Client: The target is beta-hydroxyacyl-ACP dehydratase from Companilactobacillus: MTTKPENLIPQRYPFEFIDKFVRVEAGVEASAIKLISINEWFFSQDNPNNLIVPRPFVIEMMAQTGVGAILSLHEGENLNVFFGGIRNAMFFKDIVPGDVLNITVKMKKIKGKVGLGSGIVLRNEVVICKADLIFIIEG

The starting nanobody is: DVQLVESGGGLVQPGGSLRLSCAASESASNVLYEAWYRQGPGEQRELVAVILDDGRTGYADSVKGRFTISRDNAKNMVYLLMSNLRPEDTAVYYCNRDGKDPWGQGTQVTVSS

Consultant: All structures and binding outcomes here are computational estimates, and none has been measured.

Client: Numbering sequentially along each chain, the first trial changes the binder's glycine 99 to asparagine, in CDR3. What happens?

Consultant: The edit is predicted to be severely damaging. Gly99 only grazes the target's Lys130, yet with asparagine no reliable binding pose emerges. The loop may need glycine's small size or backbone flexibility.

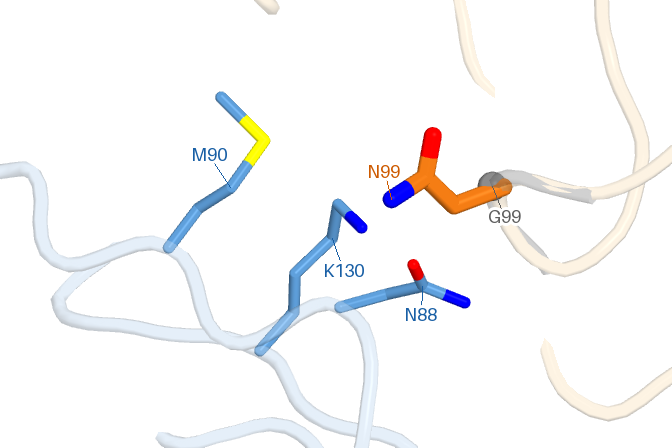
Glycine 99 to asparagine, overlaid on the earlier pose near target Asn88, Met90 and Lys130, with the old side chain gray, the new one orange and target residues blue. Only one of the repeated predictions is pictured each time, with dashes for its possible hydrogen bonds; only those that persist from model to model count as bonds in the text.

Client: What about asparagine 30 to tyrosine, in CDR1?

Consultant: That is predicted to be very damaging too. Asn30 hydrogen-bonds with the target's Lys108, including its backbone, while the tyrosine variant cannot be placed with confidence. A bulky ring probably spoils that close polar fit.

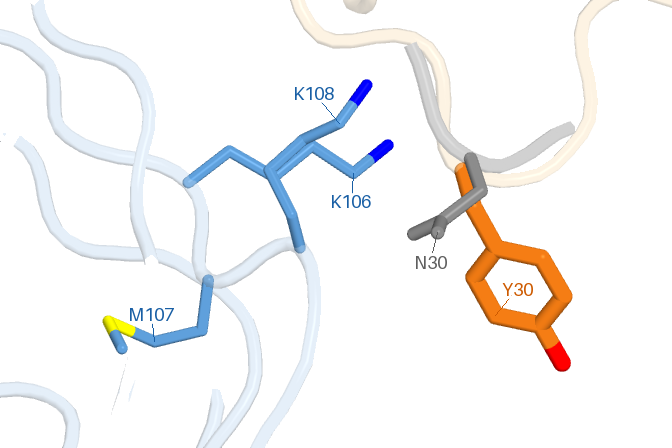
Asparagine 30 to tyrosine, overlaid on the earlier pose beside target Lys106, Met107 and Lys108.

Client: And next door, serine 29 to aspartate?

Consultant: The prediction is highly damaging, with no dependable pose. Ser29 merely brushes the target's Lys106, so the contacts don't explain the loss.

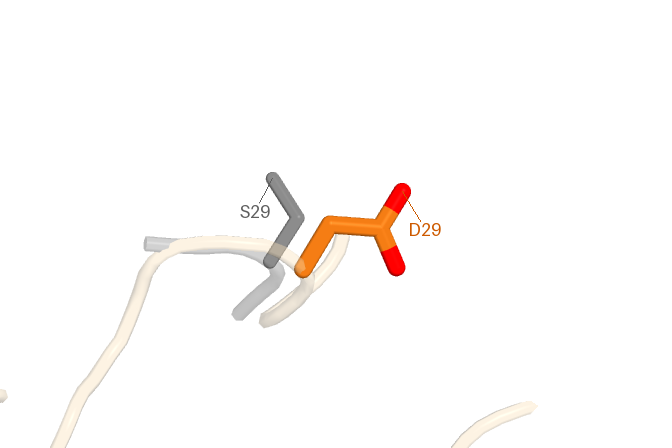
Serine 29 to aspartate, overlaid on the earlier pose, with no target residue near enough to draw.

Client: How does valine 50 to isoleucine fare in CDR2?

Consultant: It is predicted to be severely damaging. Val50 nestles against the target's Ile120 and Val127, but isoleucine leaves the binding mode uncertain. Both side chains are hydrophobic, so the likely problem is too little room for another carbon.

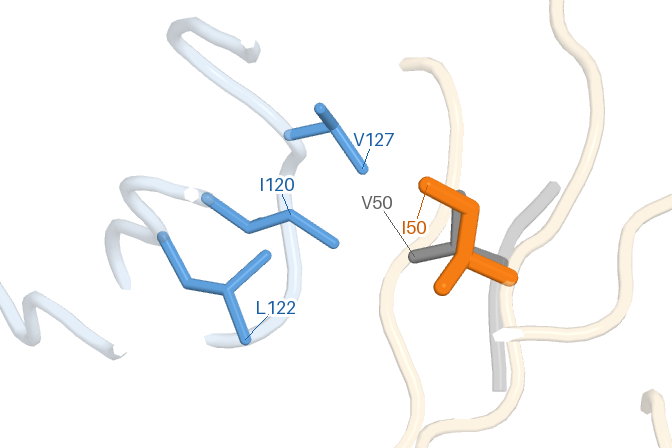
Valine 50 to isoleucine, with target Ile120, Leu122 and Val127.

Client: Staying in CDR2, what does glycine 58 to aspartate do?

Consultant: A strongly damaging effect is predicted. Gly58 lightly touches the target's Leu122, Glu125 and Val127, and aspartate yields no convincing complex. A side chain here may crowd the target strand to which the binder's Tyr59 makes backbone hydrogen bonds.

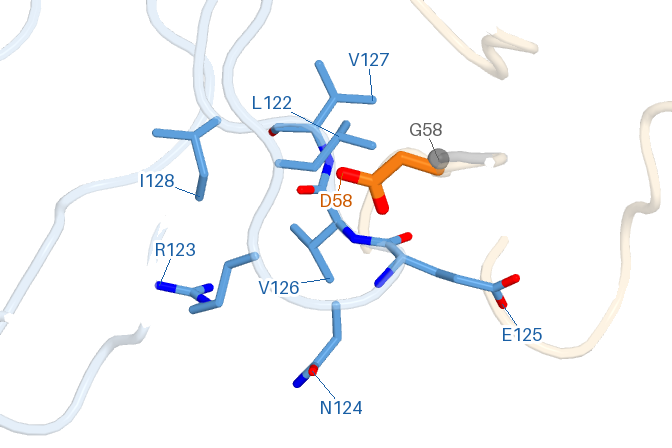
Glycine 58 to aspartate, overlaid on the earlier pose along target Leu122 through Ile128.

Client: What of tyrosine 33 to glutamate, in CDR1?

Consultant: This is predicted to be advantageous and becomes the template. Tyr33 rested on the target's Ile120, whereas Glu33 lies against Lys130 and forms a salt bridge with it. The charge pairing seems to outweigh losing both the ring's contact and that between the binder's Leu52 and the target's Leu122.

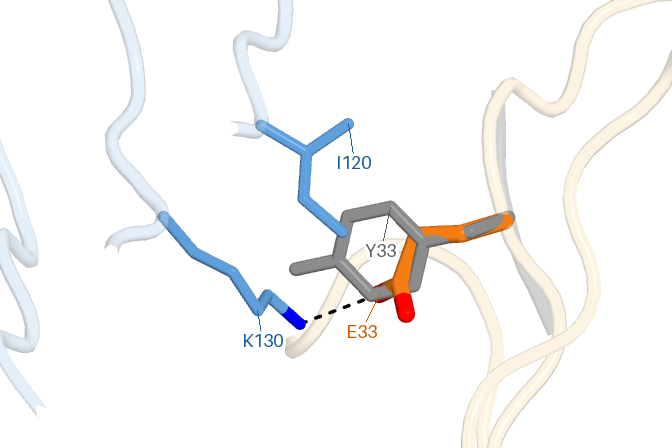
Tyrosine 33 to glutamate, with target Ile120 and Lys130.

Client: On that template, how about leucine 32 to isoleucine?

Consultant: The swap is predicted to be very damaging. Leu32 in CDR1 lies across the target's Lys106, Ser118, Gly119 and Ile120, and its isomer finds no trustworthy pose. Isoleucine branches closer to the backbone, which probably fits this patch of strand poorly.

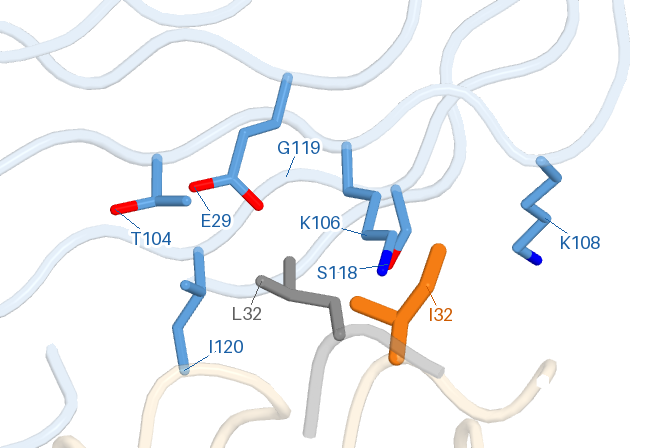
Leucine 32 to isoleucine, with target residues including Lys106, Ser118, Gly119 and Ile120.

Client: And aspartate 98 to glutamate, in CDR3?

Consultant: An advantageous result is predicted, so Glu98 joins Glu33 in the template. It keeps aspartate's salt bridge to the target's Lys108, now also leans against that lysine, and adds hydrogen bonds to Ser118 and, through backbone, to Lys130. The extra reach plausibly helps. Elsewhere in the binder, Asn30 gains a backbone hydrogen bond to Lys108, while Glu33 loses its packing against Lys130 but keeps the salt bridge.

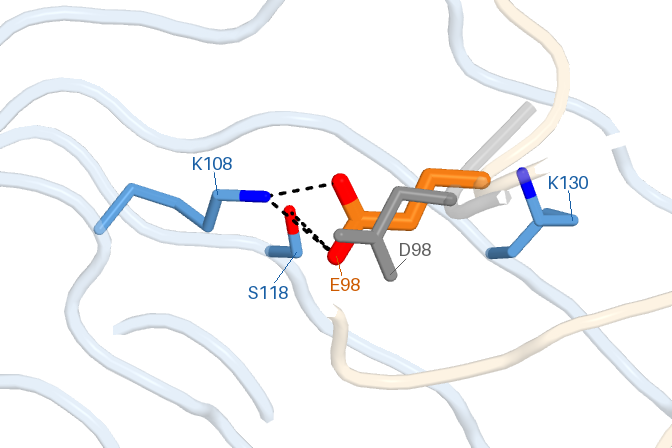
Aspartate 98 to glutamate, with target Lys108, Ser118 and Lys130.

Client: What happens with glycine 58 to lysine?

Consultant: It is predicted to be severely damaging. Glycine's light contact with the target's Leu122, Glu125 and Val127 again gives way to an unresolved pose. Since both charges fare badly, lack of space is the likelier cause.

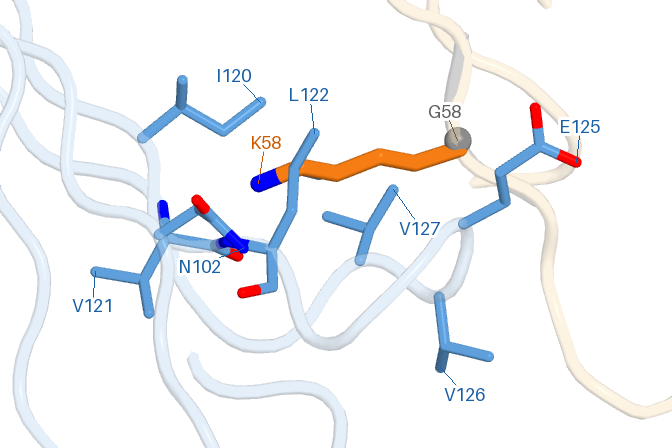
Glycine 58 to lysine, overlaid on the earlier pose near target residues including Leu122, Glu125 and Val127.

Client: How about lysine 100 to glycine, in CDR3?

Consultant: That is predicted to be tolerated, without a gain, so the template stands. The salt bridge to the target's Asp132 disappears, and glycine makes no lasting contact. The binder's Asn30 and Glu98 also loosen their hold on Lys108, while its Arg56 gains a hydrogen bond to the target's Ser31. The bridge appears dispensable.

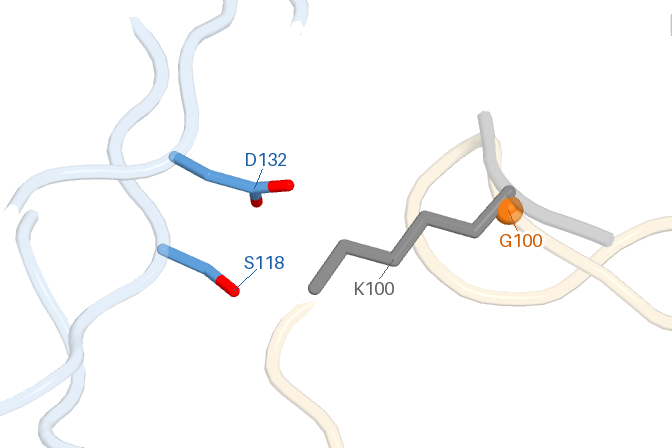
Lysine 100 to glycine, with target Ser118 and Asp132.

Client: And leucine 52 to glycine, in CDR2?

Consultant: Here the prediction is heavily damaging. Leu52 covers the target's Ile120, and without its side chain no credible pose remains. Glycine probably leaves a hole in the hydrophobic contact and may also loosen the loop.

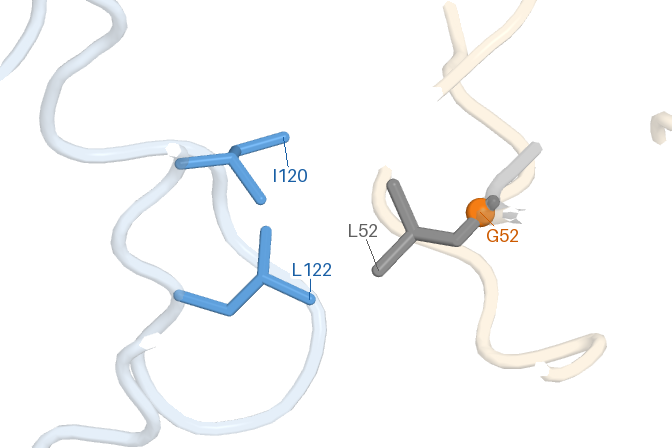
Leucine 52 to glycine, with target Ile120 and Leu122.

Client: What does threonine 57 to arginine do in that loop?

Consultant: It is predicted to be advantageous and is carried into the template. Thr57 hydrogen-bonded to the target's Glu125, while Arg57 only skims Leu122, Asn124 and Glu125. The binder's Tyr59, however, now settles against Glu125. That packing, or a positive charge near the glutamate, may help, though the contacts don't fully explain the gain.

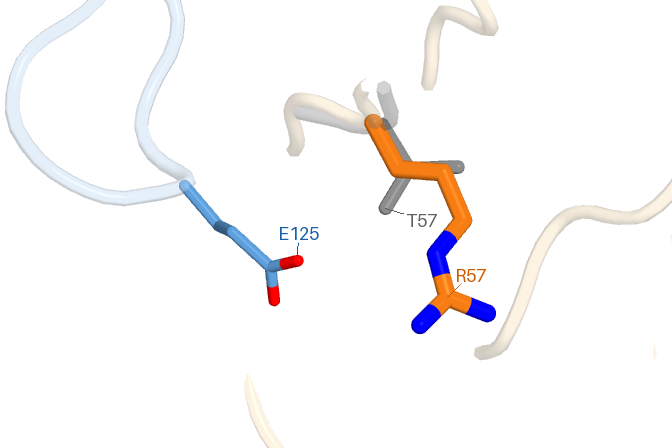
Threonine 57 to arginine, with target Glu125.

Client: What about tyrosine 59 to phenylalanine, also in CDR2?

Consultant: The edit is predicted to be tolerated, leaving the template as it is. Either residue rests against the target's Glu125 and makes backbone-to-backbone hydrogen bonds with Glu125 and Val127. The hydroxyl seems to add little.

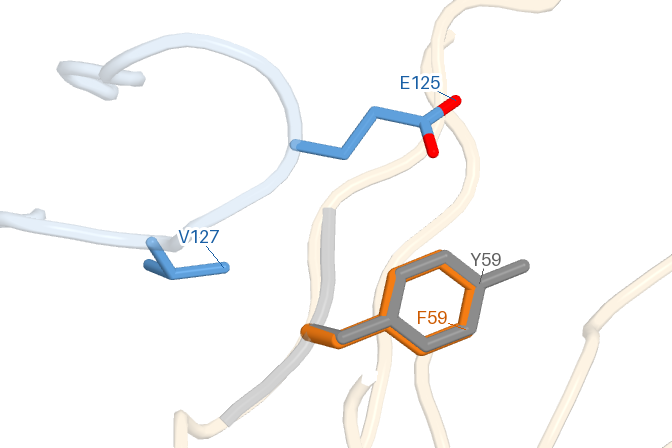
Tyrosine 59 to phenylalanine, with target Glu125 and Val127.

Client: And reversing a charge, lysine 100 to glutamate?

Consultant: This too is predicted to be tolerated, and is not kept. Glu100 trades the salt bridge with the target's Asp132 for one with Lys108, but sits near Asp132's like charge, and the binder's Asn30 loses its backbone hydrogen bond to Lys108. Gains and losses may cancel, or, as glycine suggested, this position may matter little.

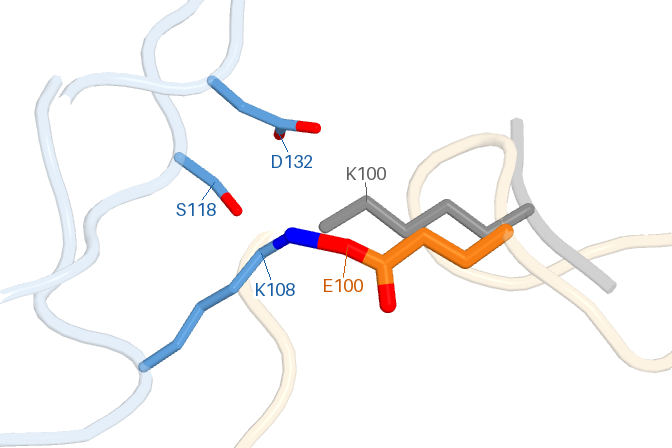
Lysine 100 to glutamate, with target Lys108, Ser118 and Asp132.

Client: How does serine 29 to leucine turn out?

Consultant: A neutral result is predicted, so serine stays. Both residues make only glancing contact with the target's Lys106. Since leucine is tolerated, aspartate's earlier trouble may reflect its charge or an effect on the loop rather than its size.

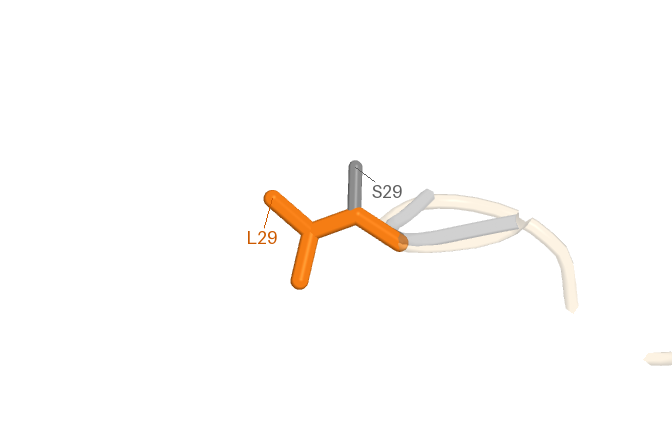
Serine 29 to leucine, with no target residue near enough to draw.

Client: What of valine 31 to isoleucine, in CDR1?

Consultant: It is predicted to be tolerated, with the template unchanged. Each side chain just grazes the target's Lys106 and Lys108. Unlike position 50, this peripheral spot apparently has room for the extra carbon.

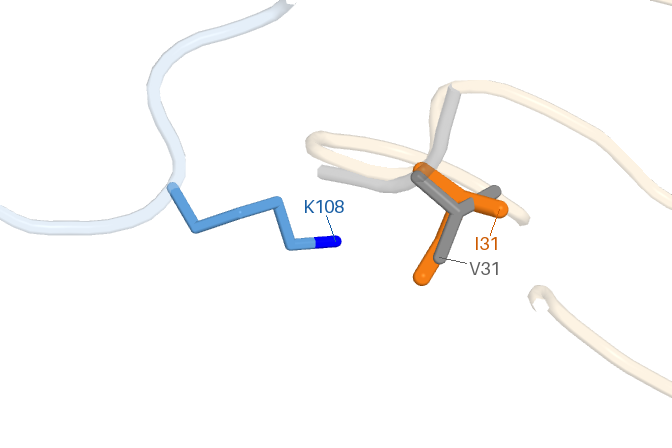
Valine 31 to isoleucine, with target Lys108.

Client: And glycine 58 to phenylalanine?

Consultant: The prediction is severely damaging. Where glycine fits beside the target's Leu122, Glu125 and Val127, the ring allows no reliable pose. Acidic, basic and aromatic replacements all fare alike, suggesting a need for glycine's size or backbone geometry.

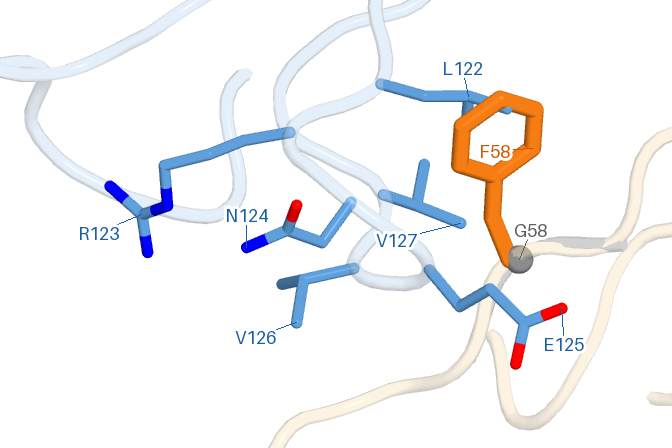
Glycine 58 to phenylalanine, overlaid on the earlier pose along target Leu122 through Val127.

Client: Which design comes out best overall?

Consultant: The one combining tyrosine 33 to glutamate, aspartate 98 to glutamate and threonine 57 to arginine. It is predicted to bind far better than the starting nanobody, with a confidently modelled interface.

Its sequence is: DVQLVESGGGLVQPGGSLRLSCAASESASNVLEEAWYRQGPGEQRELVAVILDDGRRGYADSVKGRFTISRDNAKNMVYLLMSNLRPEDTAVYYCNREGKDPWGQGTQVTVSS

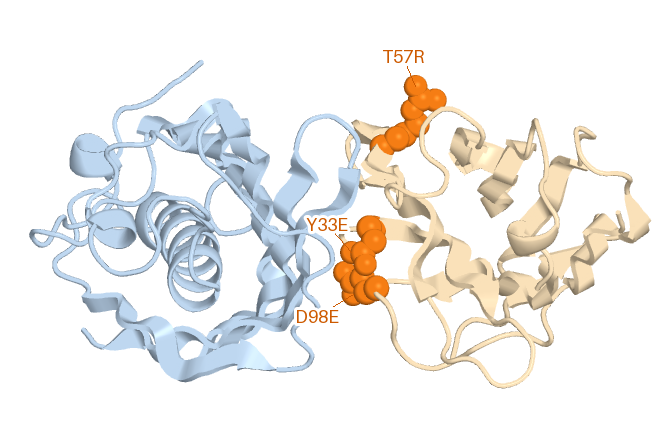
The whole final complex, with the target pale blue, the binder pale orange and the side chains that differ from the start as orange spheres.

Client: So what does this target want from a binder?

Consultant: The predictions favor a closely fitted hydrophobic center, with the binder's Leu32, Val50 and Leu52 on the target's Ile120, and Val50 also on Val127. Around it, they favor glutamates at binder positions 33 and 98 to pair with the target's Lys130 and Lys108, and the compact, polar Asn30 beside Lys108. Along the target's Glu125 to Val127, they favor arginine at binder position 57, glycine at 58, and tyrosine or phenylalanine at 59, whose backbone pairs with the target's.

Other modelled contacts were not probed by edits. The binder's Asp53, Asp54 and Asp61 form salt bridges with the target's Lys106, Arg23 and Lys93, respectively, and its framework Leu47 rests on the target's Phe92 and Val127.

Binder positions 31 and 100 look forgiving, and 29 accepts leucine. The predictions argue against aspartate at 29, a bulky ring at 30, replacing Gly58 or Gly99, stripping the side chain from Leu52, and even a swap as mild as isoleucine at 32 or 50.